Mutating a minibinder against a TerD domain-containing protein

The target is a TerD domain-containing protein: MELNLSKDTLMLDLTKVSPSLTRLRGALNWELHPMASKGHEFDLDIFMFLTSNGSIQGDMKNVCFFNNKDCYNGAVVLPRDNRNGADTAGQDDEEIFVEIGKIPAHIDKVEHFVFLHDAVTRQQDLSMISGGSFKLYDQDNKLLAEYKLQQFVNHTALHVGTLQRTADGWGFQPMGESAAANPNQVLQAFA

Starting binder: SEEELERRPLTDREKYLAMRVTLLRARAKRLLAAVEDERAKERLREHIETLNRFERKRRAPEEVLDRIKRELDRKSADYVRRARAAGIPPQ

Backbone model:
């Protein structure tokens, strides 16, 4: 049950573990080393890329993020108060909601990314994260998987994982891959 | 650097428009590679140069951002038409 957030971790067969899945909730929690509190908050911006064969097909409507928090009428949604969401003592968290049945048929993947907000200006990187997890829940708050964050290097972007269609439904591939990139640079890969 | 310390972070709108430039430039490059007409190729090269200039504008007043947005909207519609005329997908 304790898995690594890593591309080497087997894909979770969501349809098998939750046959009646309607809504997937992703919850990212992290802890910081003491130095991470120097003068700036440590904020992760969520970007979800809804792709068809690796492409967002030239359209920002397929990117769910702070300037487009609701894709396809509730298919992929970021909470309205995400920046200062529910406080947890000593931890920050981010949530992502996916209504499986609302995803258009031509979309075969929902890529889950996070980026350090203003990382260059704030002189921050992902190595400041000391621990944390990415958890998946169904519509009834049943824990489907918990992926432990690995240690990162001086990078600014994290590919959390990929929600993807399978032959019989949907699966989630944890990735845990980092890069020194801003959102626009990652967008280029899906253009 | 001292120049970076004097610069402000991009606003959400500036970040959004930069991403639109990236997507439209990718579409323009795909059209350039696919179309055969030399006049159409030259027009697309000019569009790519304009989009490169937009990318270099990192901070701008709202009125300039409004003009960029309108031009991006016009180019988006134009690329759909050009793709159809060339018999290729409008992506």
């Amino acid at each position: 049950m304790e898995l690594n957030l890593s591309k080497d971790t087997l894909m979770l067969d969501l349809t098998k573990v939750s046959p009646s899945l309607t809504r997937l909730r992703g919850a990212l929690n992290w802890e910081l080393h003491p130095m991470a509190s120097k003068g700036h908050e440590f904020d992760l911006d969520i970007f979800m890329f809804l792709t068809s064969n690796g492409s967002i097909q030239g359209d920002m409507k397929n990117v769910c993020f702070f300037n487009n928090k609701d894709c396809y009428n509730g298919a992929v949604v970021l909470p309205r108060d995400n920046r200062n969401g529910a406080d947890t003592a000593g931890q920050d968290d981010e949530e992502i909601f996916v209504e499986i049945g609302k995803i258009p048929a031509h979309i075969d993947k929902v890529e889950h990314f996070v980026f350090l907000h203003d990382a260059v200006t704030r002189q921050q990187d992902l190595s400041m994260i000391s621990g944390g997890s990415f958890k998946l829940y169904d519509q009834d708050n049943k824990l489907l998987a918990e992926y432990k964050l690995q240690q990162f290097v001086n990078h600014t972007a994290l590919h959390v994982g990929t929600l993807q269609r399978t032959a019989d439904g949907w699966g989630f591939q944890p990735m845990g891959e980092s890069a020194a990139a801003n959102p626009n640079q990652v967008l280029q890969a899906f253009a | 650097s001292e120049e970076e310390l004097e610069r402000r972070p991009l606003t959400d709108r500036e970040k959004y428009l930069a991403m639109r430039v990236t997507l439209l430039r990718a579409r323009a490059k795909r059209l350039l590679a696919a179309v055969e007409d030399e006049r159409a190729k030259e027009r697309l090269r000019e569009h790519i140069e304009t989009l490169n200039r937009f990318e270099r504008k990192r901070r701008a007043p709202e009125e300039v951002l409004d003009r960029i947005k309108r031009e991006l909207d016009r180019k988006s519609a134009d690329y759909v038409r050009r793709a159809r005329a060339a018999g290729i997908p409008p992506q």

Every structure and binding outcome here is computed, and none has been measured.

1. Is the binder mutation P9N predicted to be good or bad for binding? Neither, so the starting design remains the incumbent, the best design so far. P9 lies in a loop and rests against target D118. N9 loses that contact, while binder R8 gains a salt bridge to target D43, and the two changes may offset each other.

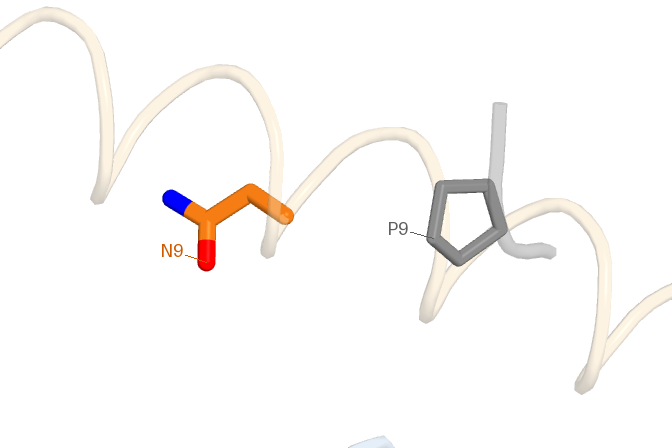
P9N, with the old binder laid onto the new pose, the old side chain gray and the new one orange; target residues, blue in close-ups, are too distant to appear. Here and below, any dashes link polar atoms that lie close in one sampled model; a bond that most other predictions lack is treated as absent in the text.

2. Is M19F expected to make the binder stick better? No, predicted binding is far worse. M19, on binder helix 2, nestles among target F47, M60, F65, N184 and L187, a largely hydrophobic pocket. The mutant cannot be placed reliably on the target, perhaps because a rigid ring does not fit where flexible methionine does.

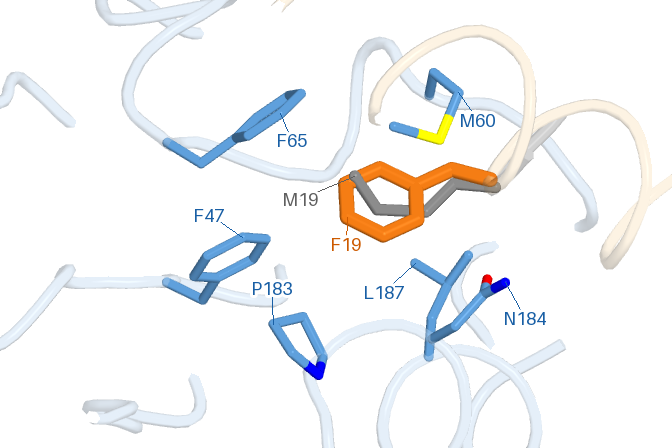
M19F with target F47, M60, F65, P183, N184 and L187.

3. What is the call on K29R: keep, cut or indifferent? Keep; predicted binding improves, and this mutant becomes the incumbent. Neither lysine nor arginine at this helix 2 position makes a lasting contact with the target, and both are positively charged. The contacts do not explain the gain.

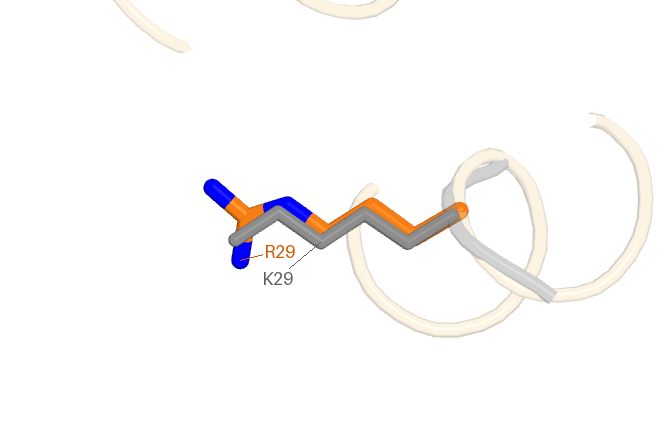
K29R, with no target residue near enough to draw.

4. How should the F54Y mutant rank against the incumbent? About level in predicted binding, so F54 stays. The mutation adds a hydroxyl to a ring on binder helix 3, and neither version of the ring engages the target.

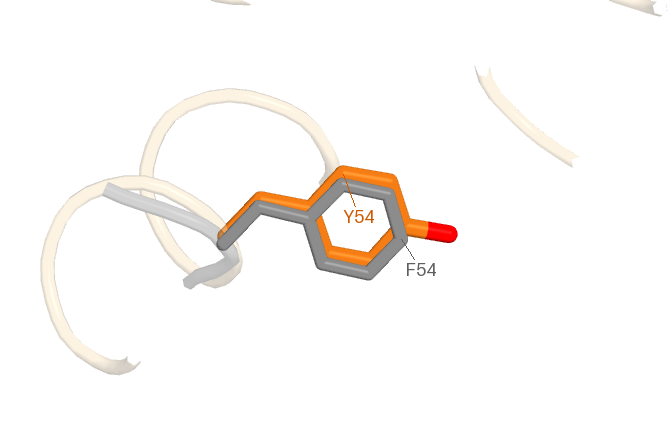
F54Y, with no target residue in range.

5. If the incumbent acquires Y16M, which way does binding move? Sharply downward, by prediction. Y16, on helix 2, lies against target M60, F65 and N67 in the starting complex, whereas the mutant has no dependable binding position. Methionine is hydrophobic, but it probably cannot replace the broad, flat face of the ring.

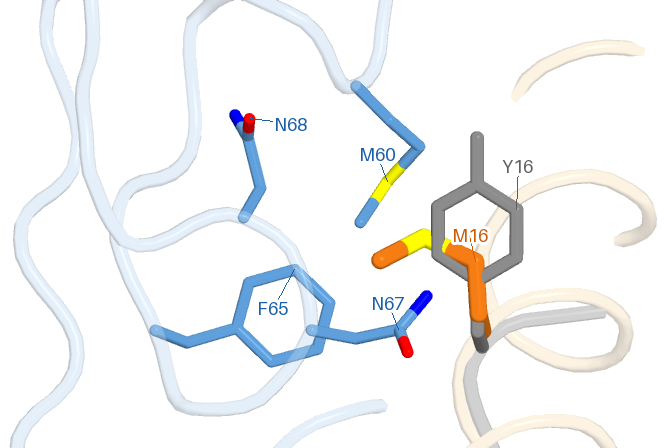
Y16M laid onto the earlier design's pose, with target M60, F65, N67 and N68.

6. Could E49A weaken the interaction? Unlikely; modelled binding stays similar, and the incumbent stands. The mutation removes a negative charge from helix 3, at a position where neither glutamate nor alanine holds on to the target.

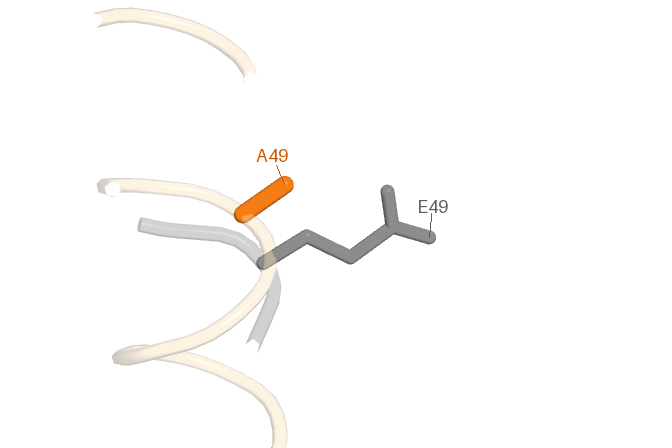
E49A, with no target residue close enough to show.

7. Is K57R good or bad for binding? Neither, according to the prediction, and it is not carried forward. One positive side chain replaces another on helix 3, with no persistent target contact before or after.

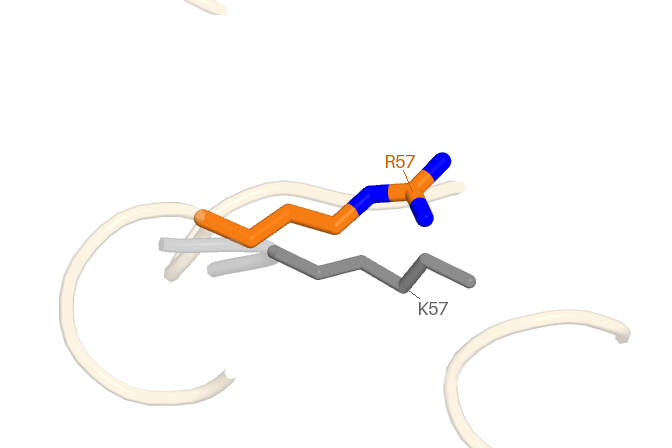
K57R, with the target too distant to draw.

8. Does M19Y help the binder hold the target? No, computed binding is much worse. Methionine's seat in the pocket around target F47, M60 and L187 gives way to an uncertain placement of the whole binder. As with phenylalanine, the ring is probably too bulky, and burying a hydroxyl may add to the cost.

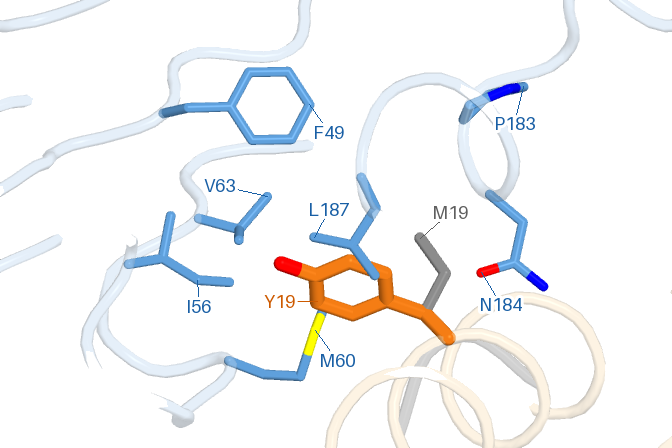
M19Y laid onto the earlier design's pose, with target F49, I56, M60, V63, P183, N184 and L187.

9. Should R30V be kept, cut or treated with indifference? Cut; predicted binding worsens. R30 reaches from helix 2 to form a hydrogen bond with the backbone of target A191. Valine's short side chain has no donor and finds no steady contact, so the missing bond is a likely cause.

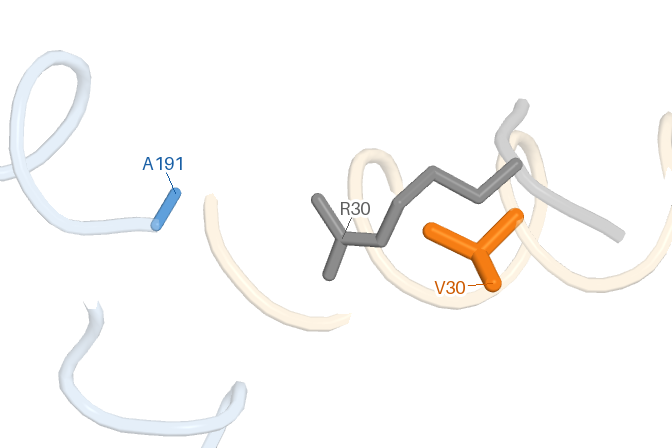
R30V with target A191.

10. Where does the D12I mutant rank against the incumbent? Far below it in predicted binding. D12, early in helix 2, leans on target F66, but with isoleucine no convincing complex emerges. A hydrophobic residue might seem a natural partner for F66, so that contact alone does not explain the loss. Aspartate may help stabilize the start of the helix.

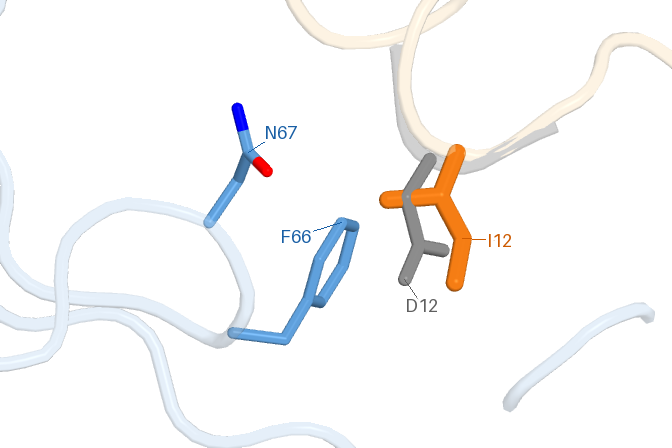
D12I with target F66 and N67.

11. Suppose the incumbent takes on M19L: where does binding go? Probably nowhere; the prediction is about flat, and M19 stays. Leucine retains the contacts with target F47, M60, F65, N184 and L187 and adds P183, while binder L23 loses touch with target L187. The pocket appears to accept an aliphatic side chain of about methionine's size more readily than a ring.

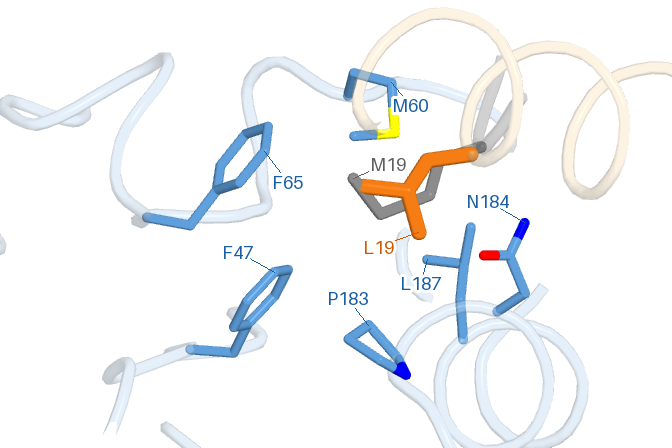
M19L with target F47, M60, F65, P183, N184 and L187.

12. Could K15L loosen the binder's hold? Unlikely; it is predicted to strengthen it greatly, and this mutant, which also carries K29R, becomes the incumbent. K15, on helix 2, lies against target F66 and forms a salt bridge with target D118. L15 trades these for packing against target P183 and N184. Elsewhere, binder M19 parts from target F65, and binder Q91 from target Q57. Nonpolar packing at the start of this target helix seems to outweigh all those losses.

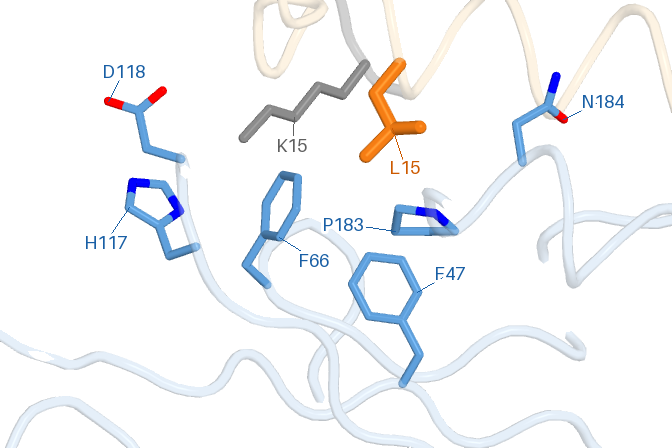
K15L with target F47, F66, H117, D118, P183 and N184.

13. Is T22F good or bad for binding? Very bad, by prediction. T22, on helix 2, forms a hydrogen bond with target N184 and fits against target L187 and Q188. The mutant has no trustworthy docked arrangement. Phenylalanine gives up the hydroxyl and probably crowds the target helix, and either could account for the drop.

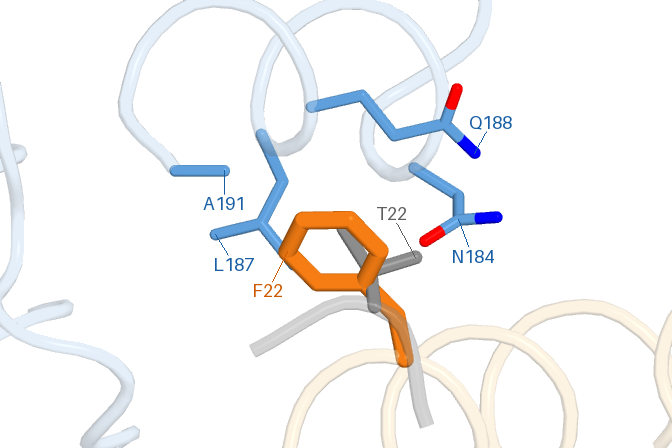
T22F with target N184, L187, Q188 and A191.

14. Does L15A make the binder stick better? No, modelled binding is far weaker. Alanine loses leucine's contacts with target P183 and N184, presumably because it is too short to reach. Binder P9 regains its contact with target D118, but that does not make up the difference.

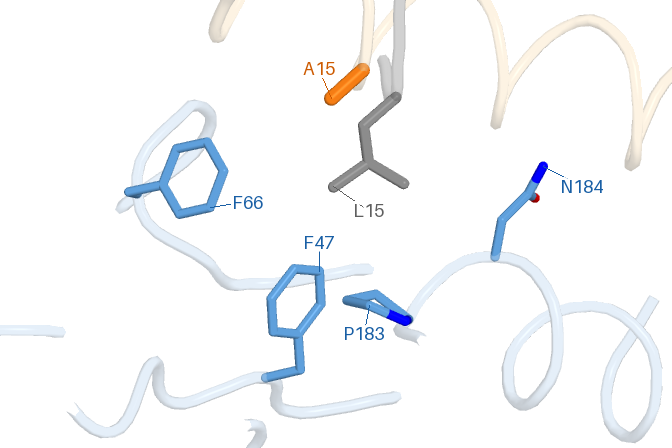
L15A with target F47, F66, P183 and N184.

15. What is the verdict on R30I: keep, cut or indifferent? Cut; predicted binding falls steeply. Like valine, isoleucine loses the hydrogen bond to the backbone of target A191 and makes no stable contact in its place. Together, the two mutants suggest that this position needs reach and a hydrogen bond donor, though their branched side chains may also suit the helix less well.

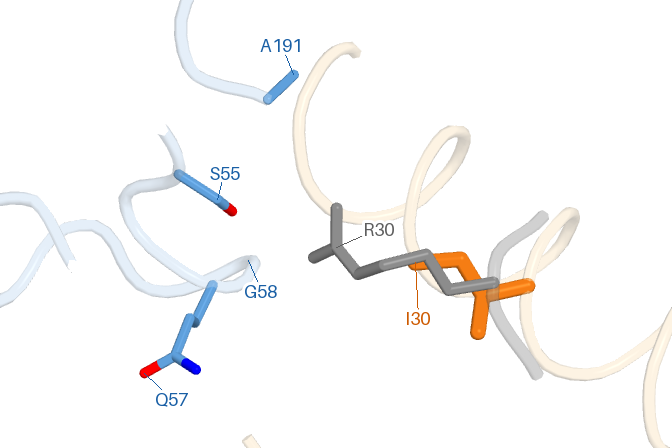
R30I with target S55, Q57, G58 and A191.

16. How does the A18Q mutant compare with the incumbent? Roughly level in computed binding, so A18 stays. Alanine and glutamine both only graze target N184 from helix 2, although binder L15 loses its own contact with that residue in the mutant. Position 18 seems to lie at the rim, with room for a longer side chain.

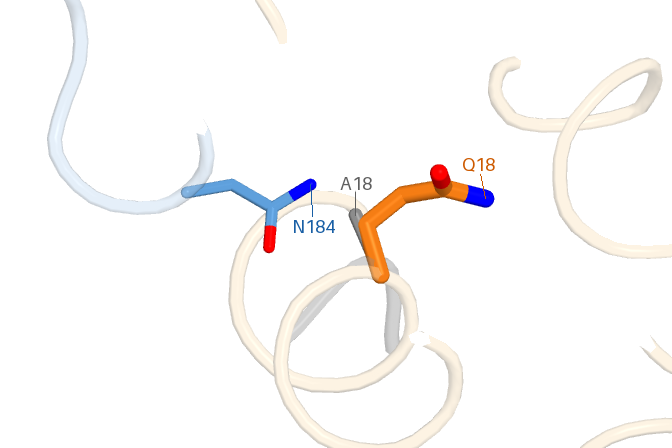
A18Q with target N184.

17. If the incumbent acquires L15Q, in which direction does binding move? A long way down, the prediction says. Where leucine sits against target P183 and N184, glutamine merely brushes target F47, F66 and P183. Binder P9 and Q91 pick up contacts with target D118 and Q57, respectively, and binder D12 gains a backbone hydrogen bond to target N67, without rescuing the mutant. Taken with lysine and alanine, this suggests that position 15 needs both size and nonpolar character.

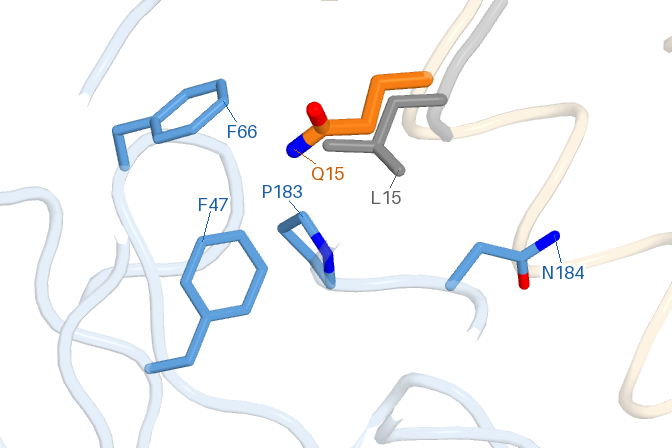
L15Q with target F47, F66, P183 and N184.

The best design overall carries K15L and K29R. It is predicted to bind far better than the starting binder, and its interface is modelled with confidence.

Final binder: SEEELERRPLTDRELYLAMRVTLLRARARRLLAAVEDERAKERLREHIETLNRFERKRRAPEEVLDRIKRELDRKSADYVRRARAAGIPPQ

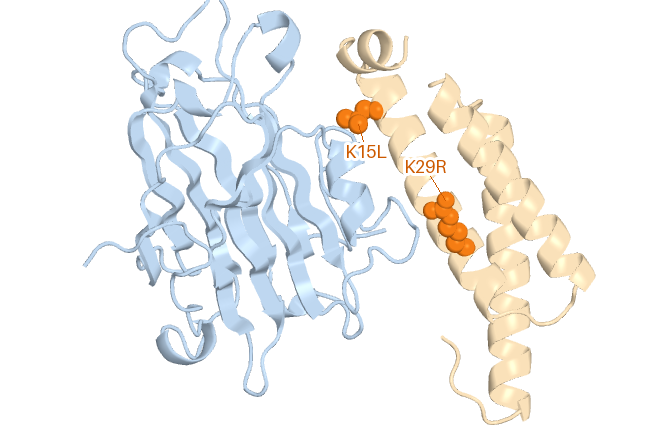
The whole final complex, with the target pale blue, the binder pale orange and the side chains changed by K15L and K29R as orange spheres.

The predictions favor a binder that presents one face of helix 2 to this target, with a hydrophobic center. Binder position 15 does best with leucine against target P183 and N184, far ahead of lysine, alanine or glutamine. Position 19 suits methionine or leucine in the pocket lined by target F47, M60 and L187, while position 16 prefers tyrosine to methionine beside target M60. Binder L23 spans target I56, D59, M60, L187 and A191, and binder R20, A26 and R27 add further contacts, though no mutant tests these positions.

Around that center, the predictions favor keeping the binder's polar residues: D12 beside target F66, the small T22 hydrogen bonded to target N184, and the long R30 reaching the backbone of target A191. Binder R29 is also favored, for no reason evident in the contacts, while the mutations tried on helix 3 and at positions 9 and 18 make little difference. The changes to avoid are aromatic rings at 19 or 22, a small or polar residue at 15, loss of the ring at 16, and branched hydrophobic replacements at 12 or 30.